Client: The target is nascent polypeptide-associated complex protein: MFPGMGNVDPKKMQQLMKKLNMNVKGIDAEEVIIRCKDKDIRITRPEIMVTNMMGRDVYQISGQVSESSKGANEDDIKMVMEQTGKDRETVARKLEELNNDLARAIMELKEK

The starting nanobody is: EVQLVESGGGLVKPGGSLRLSCAASGFVGRFAVHFWFRQAPGKEREFVSAINLLGIIKYADSVKGRFTISRDNAKNSLYLQMNSLRAEDTAVYYCVTFQFRGTTGFVYWGQGTLVTVSS

Modelled complex:
Amino acid sequence: MFPGMGNVDPKKMQQLMKKLNMNVKGIDAEEVIIRCKDKDIRITRPEIMVTNMMGRDVYQISGQVSESSKGANEDDIKMVMEQTGKDRETVARKLEELNNDLARAIMELKEK
Amino acid sequence: EVQLVESGGGLVKPGGSLRLSCAASGFVGRFAVHFWFRQAPGKEREFVSAINLLGIIKYADSVKGRFTISRDNAKNSLYLQMNSLRAEDTAVYYCVTFQFRGTTGFVYWGQGTLVTVSS
Repeated sequence: MFPGMGNVDPKKMQQLMKKLNMNVKGIDAEEVIIRCKDKDIRITRPEIMVTNMMGRDVYQISGQVSESSKGANEDDIKMVMEQTGKDRETVARKLEELNNDLARAIMELKEK
Repeated sequence: EVQLVESGGGLVKPGGSLRLSCAASGFVGRFAVHFWFRQAPGKEREFVSAINLLGIIKYADSVKGRFTISRDNAKNSLYLQMNSLRAEDTAVYYCVTFQFRGTTGFVYWGQGTLVTVSS
């Protein structure tokens, strides 16, 4: 019998990593979506690792990143158009400037 | 499947230096953890050094200050610079990679490379 025969199994390896303060956990995911007010950021084929640092979980993500812009939703645009008398493009541009703050957009578009 | 091949072992006098290399073939995830282990004759395998994706490096106390682990991601290669070698460093040295898969992972071992430190 040869000493040290075979590989250290993954569980024992994770225990060693914990003792060394290198323990991390992975997440097997198909994609990551970060939903922002003005865009979605999509990460495909992600590699995700979670590390606990000072009692907080820190997520590290890599993959193919793409972004898509969000405009204001159509119902909100219609409401501001109805309340202000302004055209769609003017309303949409104002809402984008104001991060979709409907009340402020209405007020500003009504100013003389 | 990851395959690991070590090289750079040999015979060296006490106080000398060697640099071990480990070339990986196949896909190695960005979040893998890479290790050097060693096994002296008649002894159990023991941890030597590790490096993770964050660049966090750990050493066994017996080699700290003498050995330096490093990684070249472009060449998919792991290195161990061994300085001030001692007779007790004589062992087969193994390259090991832990590759995360979800909440667990896979462990890959190389074939080993022999380092002999002798007069």

Where do they meet?

Consultant: Structures and outcomes here are computed, not measured, so every verdict on binding is a prediction from the modeled interface. The target's helices offer hydrophobic M13, L16, M17 and L20, covered by binder F35, F37, F47 and F98. Its strands present V24 to the binder's CDR3 loop and E47, M49 and Q60 to CDR1, while CDR2 lies against target M22, M49 and Q60.

Client: What does F31N+F100Y do in the first round?

Consultant: It scores level with the start, which remains the parent sequence. Binder N31 gives up packing on target Q60 and I61 but hydrogen-bonds to the E47 backbone. Binder Y100 adds hydrogen bonds to target Q14 and the V24 backbone. Gains and losses may cancel.

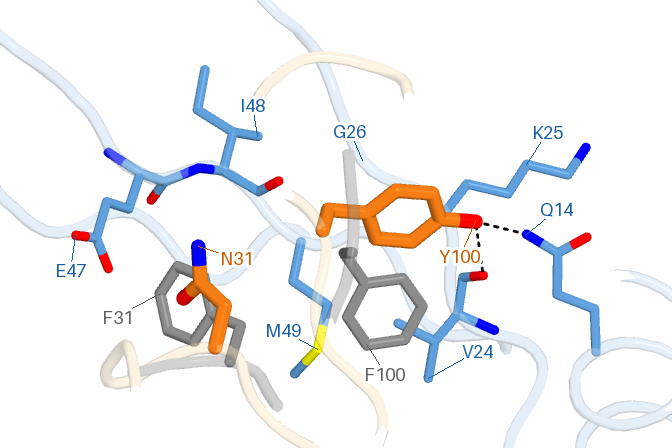
F31N+F100Y near target Q14, V24, E47 and M49, with old side chains gray, new ones orange and target residues blue. These views use one predicted model apiece and draw its polar contacts as dashes; the text counts only contacts that most of the models share.

Client: And A50I+R101Y+G102M?

Consultant: Predicted binding is essentially unchanged. Binder I50 reaches target L20 as well as M22, and binder M102 settles against target D28, while position 101 still has no stable partner. The added contact brings no net benefit.

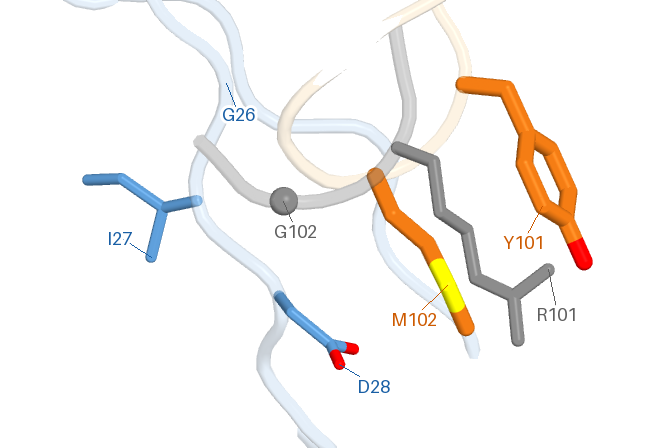
G102M and R101Y with target G26, I27 and D28.

Client: What about L54S, in CDR2?

Consultant: The calculation is indifferent. Serine replaces leucine's packing against target Q60 with a hydrogen bond to it, apparently an even trade.

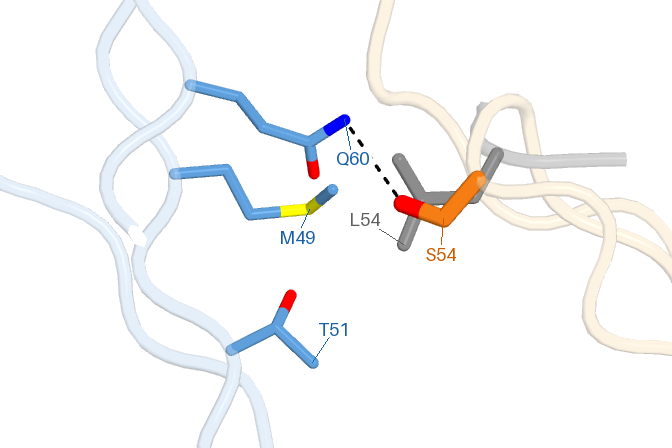
L54S with target M49, T51 and Q60.

Client: How does F27L+I56L+G102L fare?

Consultant: It roughly ties with the parent sequence, which stays. Binder L56 sits more fully against target M22, but positions 27 and 102 at most graze the target before and after.

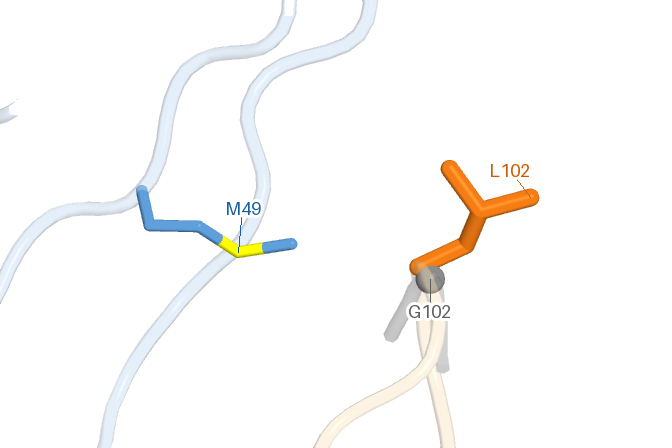
G102L near target M49, with the old binder laid onto the new pose.

Client: What happens with G29S, in CDR1?

Consultant: This mutation is predicted to strengthen binding and joins the parent sequence. Glycine hardly reaches target E47, whereas serine hydrogen-bonds to it, plausibly because a hydroxyl suits a carboxylate. Binder L54 also gains contact with target M53 and V58.

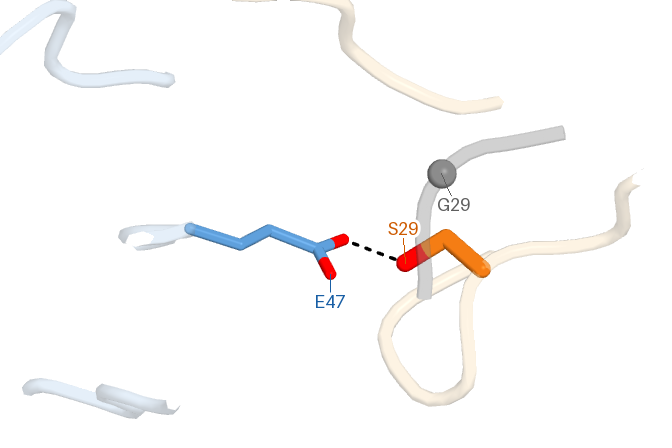
G29S beside target E47.

Client: And F100Y by itself?

Consultant: It scores below the new parent sequence. Tyrosine again bonds to target Q14 and the V24 backbone, but loses phenylalanine's contact with target M49, and some CDR2 contacts lapse. The new bonds may not repay those losses.

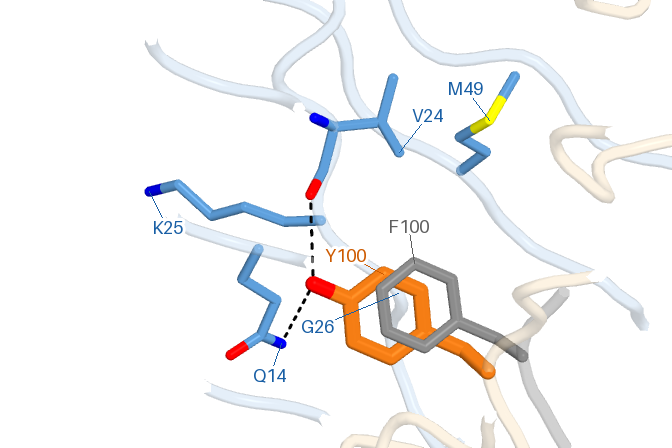
F100Y among target Q14, V24, K25, G26 and M49.

Client: What comes of L53A+I56L+T104I?

Consultant: The set is computed to be favorable and is carried forward. The contacts do not explain why: binder position 53 still skims target Q60, 56 still rests on target M22 and M53, and 104 has no lasting contact. No single mutation can take the credit.

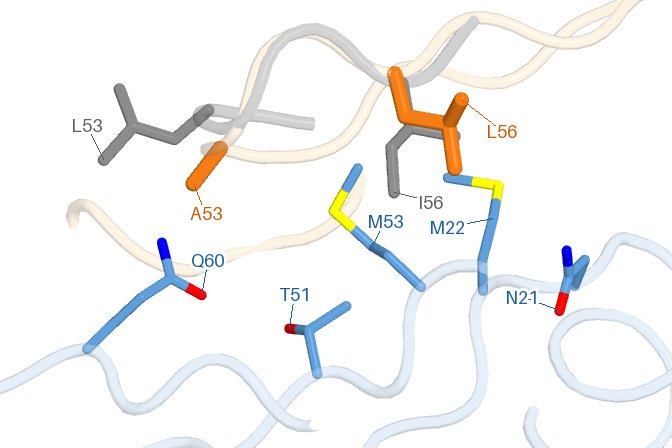
I56L and L53A with target M22, M53 and Q60.

Client: Does Y108W change anything?

Consultant: It is neutral in the model and is not kept. Neither ring at this CDR3 position steadily engages the target.

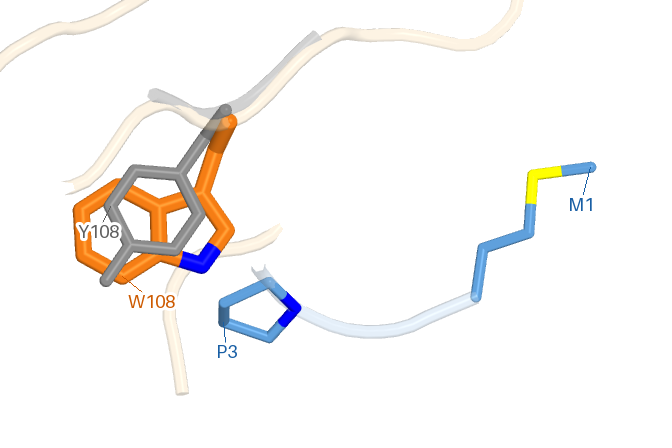
Y108W with target M1 and P3.

Client: How about S29A+L54G?

Consultant: That variant is far less likely to bind, by the model. Alanine loses the hydrogen bond to target E47, and glycine gives up leucine's packing across target T51, M53, V58 and Q60. Either loss could matter, and this round cannot separate them.

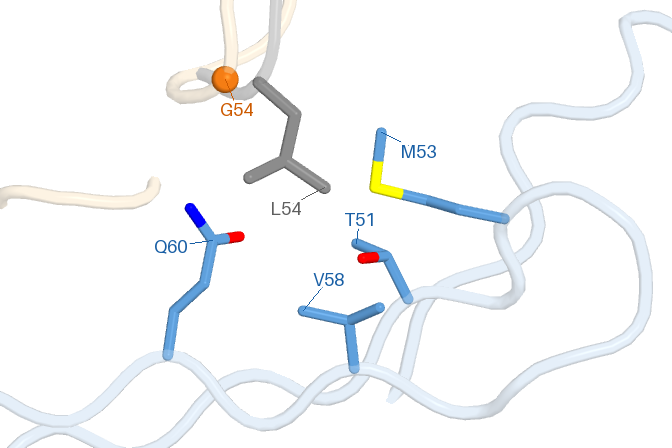
L54G facing target T51, M53, V58 and Q60.

Client: And A53L+F100Y?

Consultant: The calculation strongly disfavors it. Binder Y100 again trades target M49 for hydrogen bonds. Restored L53 only brushes target Q60, while its neighbor L54 loses target T51 and V58, so bulk at 53 may unsettle CDR2.

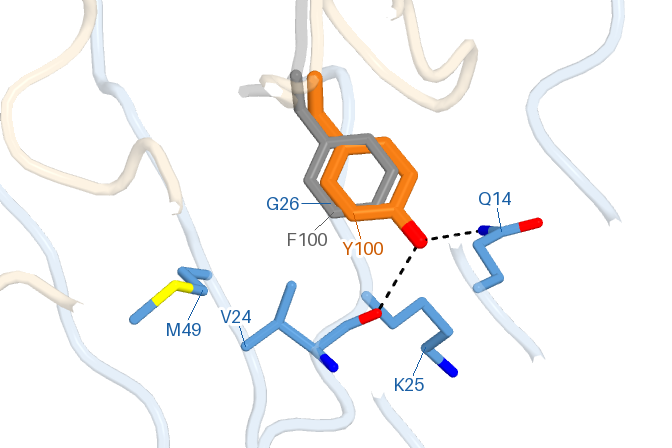
F100Y beside target Q14, V24 and M49.

Client: What does F31H+K58L+F100D give?

Consultant: It scores far below the parent sequence. The model cannot place this variant reliably, so its contacts are unknown. Binder F31 and F100 both lean on target M49 in the parent sequence, and K58 on target L20 and M22. Making both phenylalanines polar may be costly.

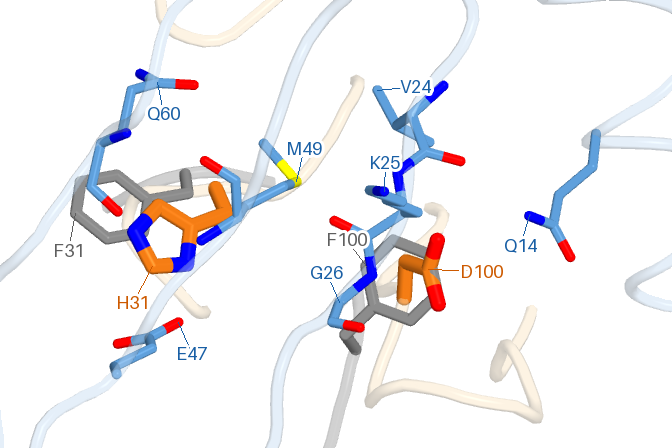
F31H and F100D near target V24, E47 and M49, with the variant laid onto the earlier design's pose.

Client: What about F31Y alone?

Consultant: It is predicted to weaken binding sharply. Tyrosine keeps target E47, M49 and Q60 and bonds to the S62 backbone, but loses I61. The longer side chain may fit these strands poorly, though the contacts hardly explain so large a drop.

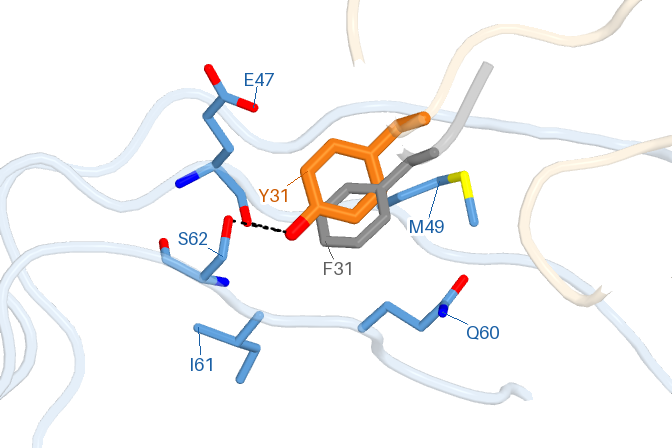
F31Y with target E47, M49, Q60, I61 and S62.

Client: And L54Y?

Consultant: The mutation is computed to be unfavorable. Tyrosine meets the same target residues as leucine, T51, M53, V58 and Q60, so the contacts give no reason. Since serine is tolerated in an earlier round, the ring's bulk is a likelier cause than its hydroxyl.

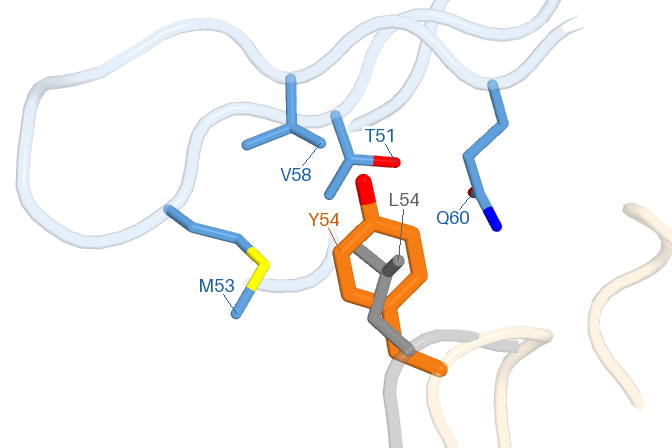
L54Y against target T51, M53, V58 and Q60.

Client: How does R30P+F31L compare?

Consultant: It scores above the parent sequence and replaces it. Binder R30 has no stable contact by this stage, and proline just grazes target E47 and S62. Binder L31 keeps phenylalanine's partners except target I61. Proline may stiffen CDR1, or leucine may fit more easily, but neither is isolated.

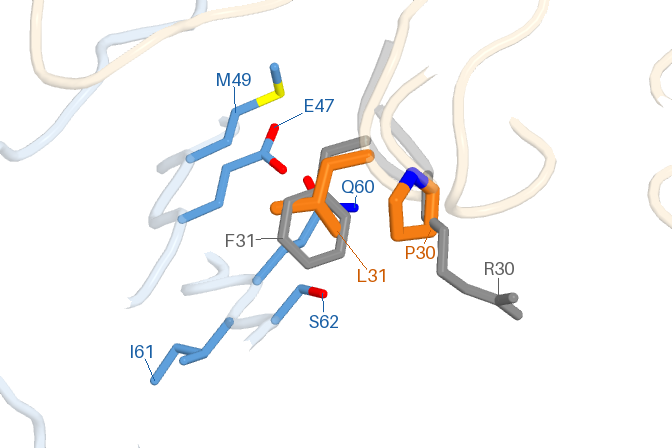
R30P+F31L by target E47, M49, Q60 and S62.

Client: What follows from K58N+F98R+F100Y?

Consultant: Binding becomes much less likely, by the model, and no trustworthy placement emerges. In the parent sequence, binder F98 nestles among target P10, M13, Q14 and M17, and binder K58 bonds to the target's L20 backbone. A charge on that largely hydrophobic helix is a plausible problem, although F100Y is already disfavored alone.

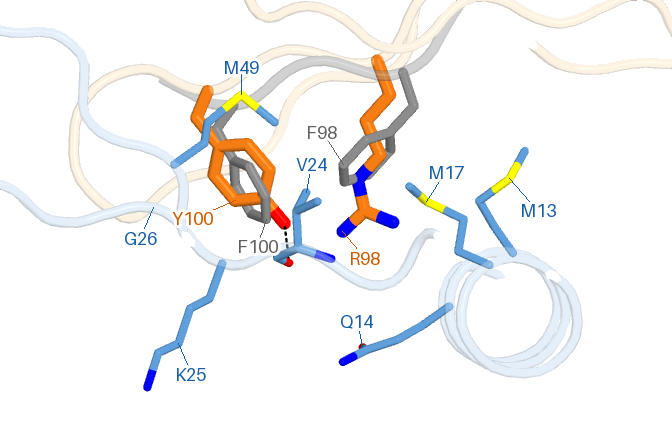
F98R and F100Y with target M13, Q14, M17 and V24.

Client: And L56F?

Consultant: The prediction hardly moves, so leucine stays. Phenylalanine reaches target M53 as well as M22, but binder A50 loses target M22 and binder K58 loses its backbone bond, perhaps offsetting the gain.

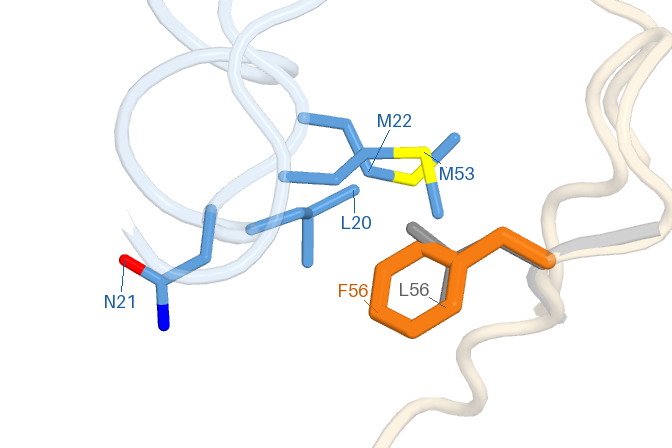
L56F near target L20, N21, M22 and M53.

Client: Which design ranks highest overall?

Consultant: The one carrying G29S+R30P+F31L+L53A+I56L+T104I, which scores far above the start and has a confidently modeled interface: EVQLVESGGGLVKPGGSLRLSCAASGFVSPLAVHFWFRQAPGKEREFVSAINALGLIKYADSVKGRFTISRDNAKNSLYLQMNSLRAEDTAVYYCVTFQFRGTIGFVYWGQGTLVTVSS

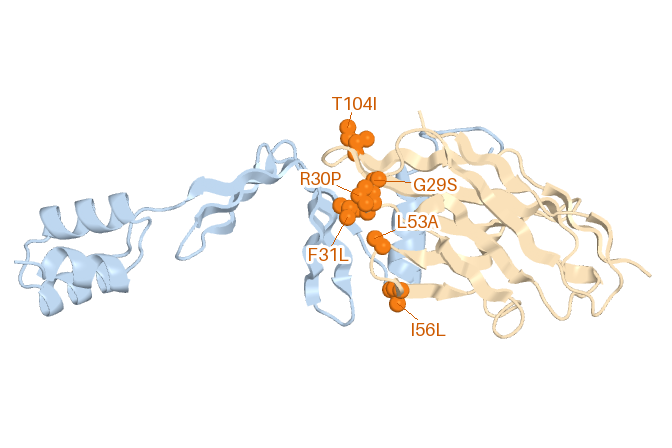
The whole final complex, target pale blue and binder pale orange, with side chains that differ from the start as orange spheres.

Client: So what does this target want from a binder?

Consultant: The predictions favor broad hydrophobic coverage with a well-placed polar contact. Binder V33, F35, F37, F47, F98 and V107 cover the target's helices, though of these only F98 is varied. Along the strands, the model favors serine at binder 29 to bond with target E47, the only gain traced to one mutation. It also favors leucine at 31 paired with proline at 30, and phenylalanine at 100 spanning target V24 and M49. In CDR2, the favored combination has a small residue at 53, leucine at 54, a hydrophobe at 56 against target M22, and K58 beside target L20.

The predictions argue against tyrosine at binder 31, 54 or 100, against trimming 29 and 54 together, and, less certainly, against charges at 98 or 100. Extra hydrogen bonds or larger side chains do not by themselves ensure stronger predicted binding.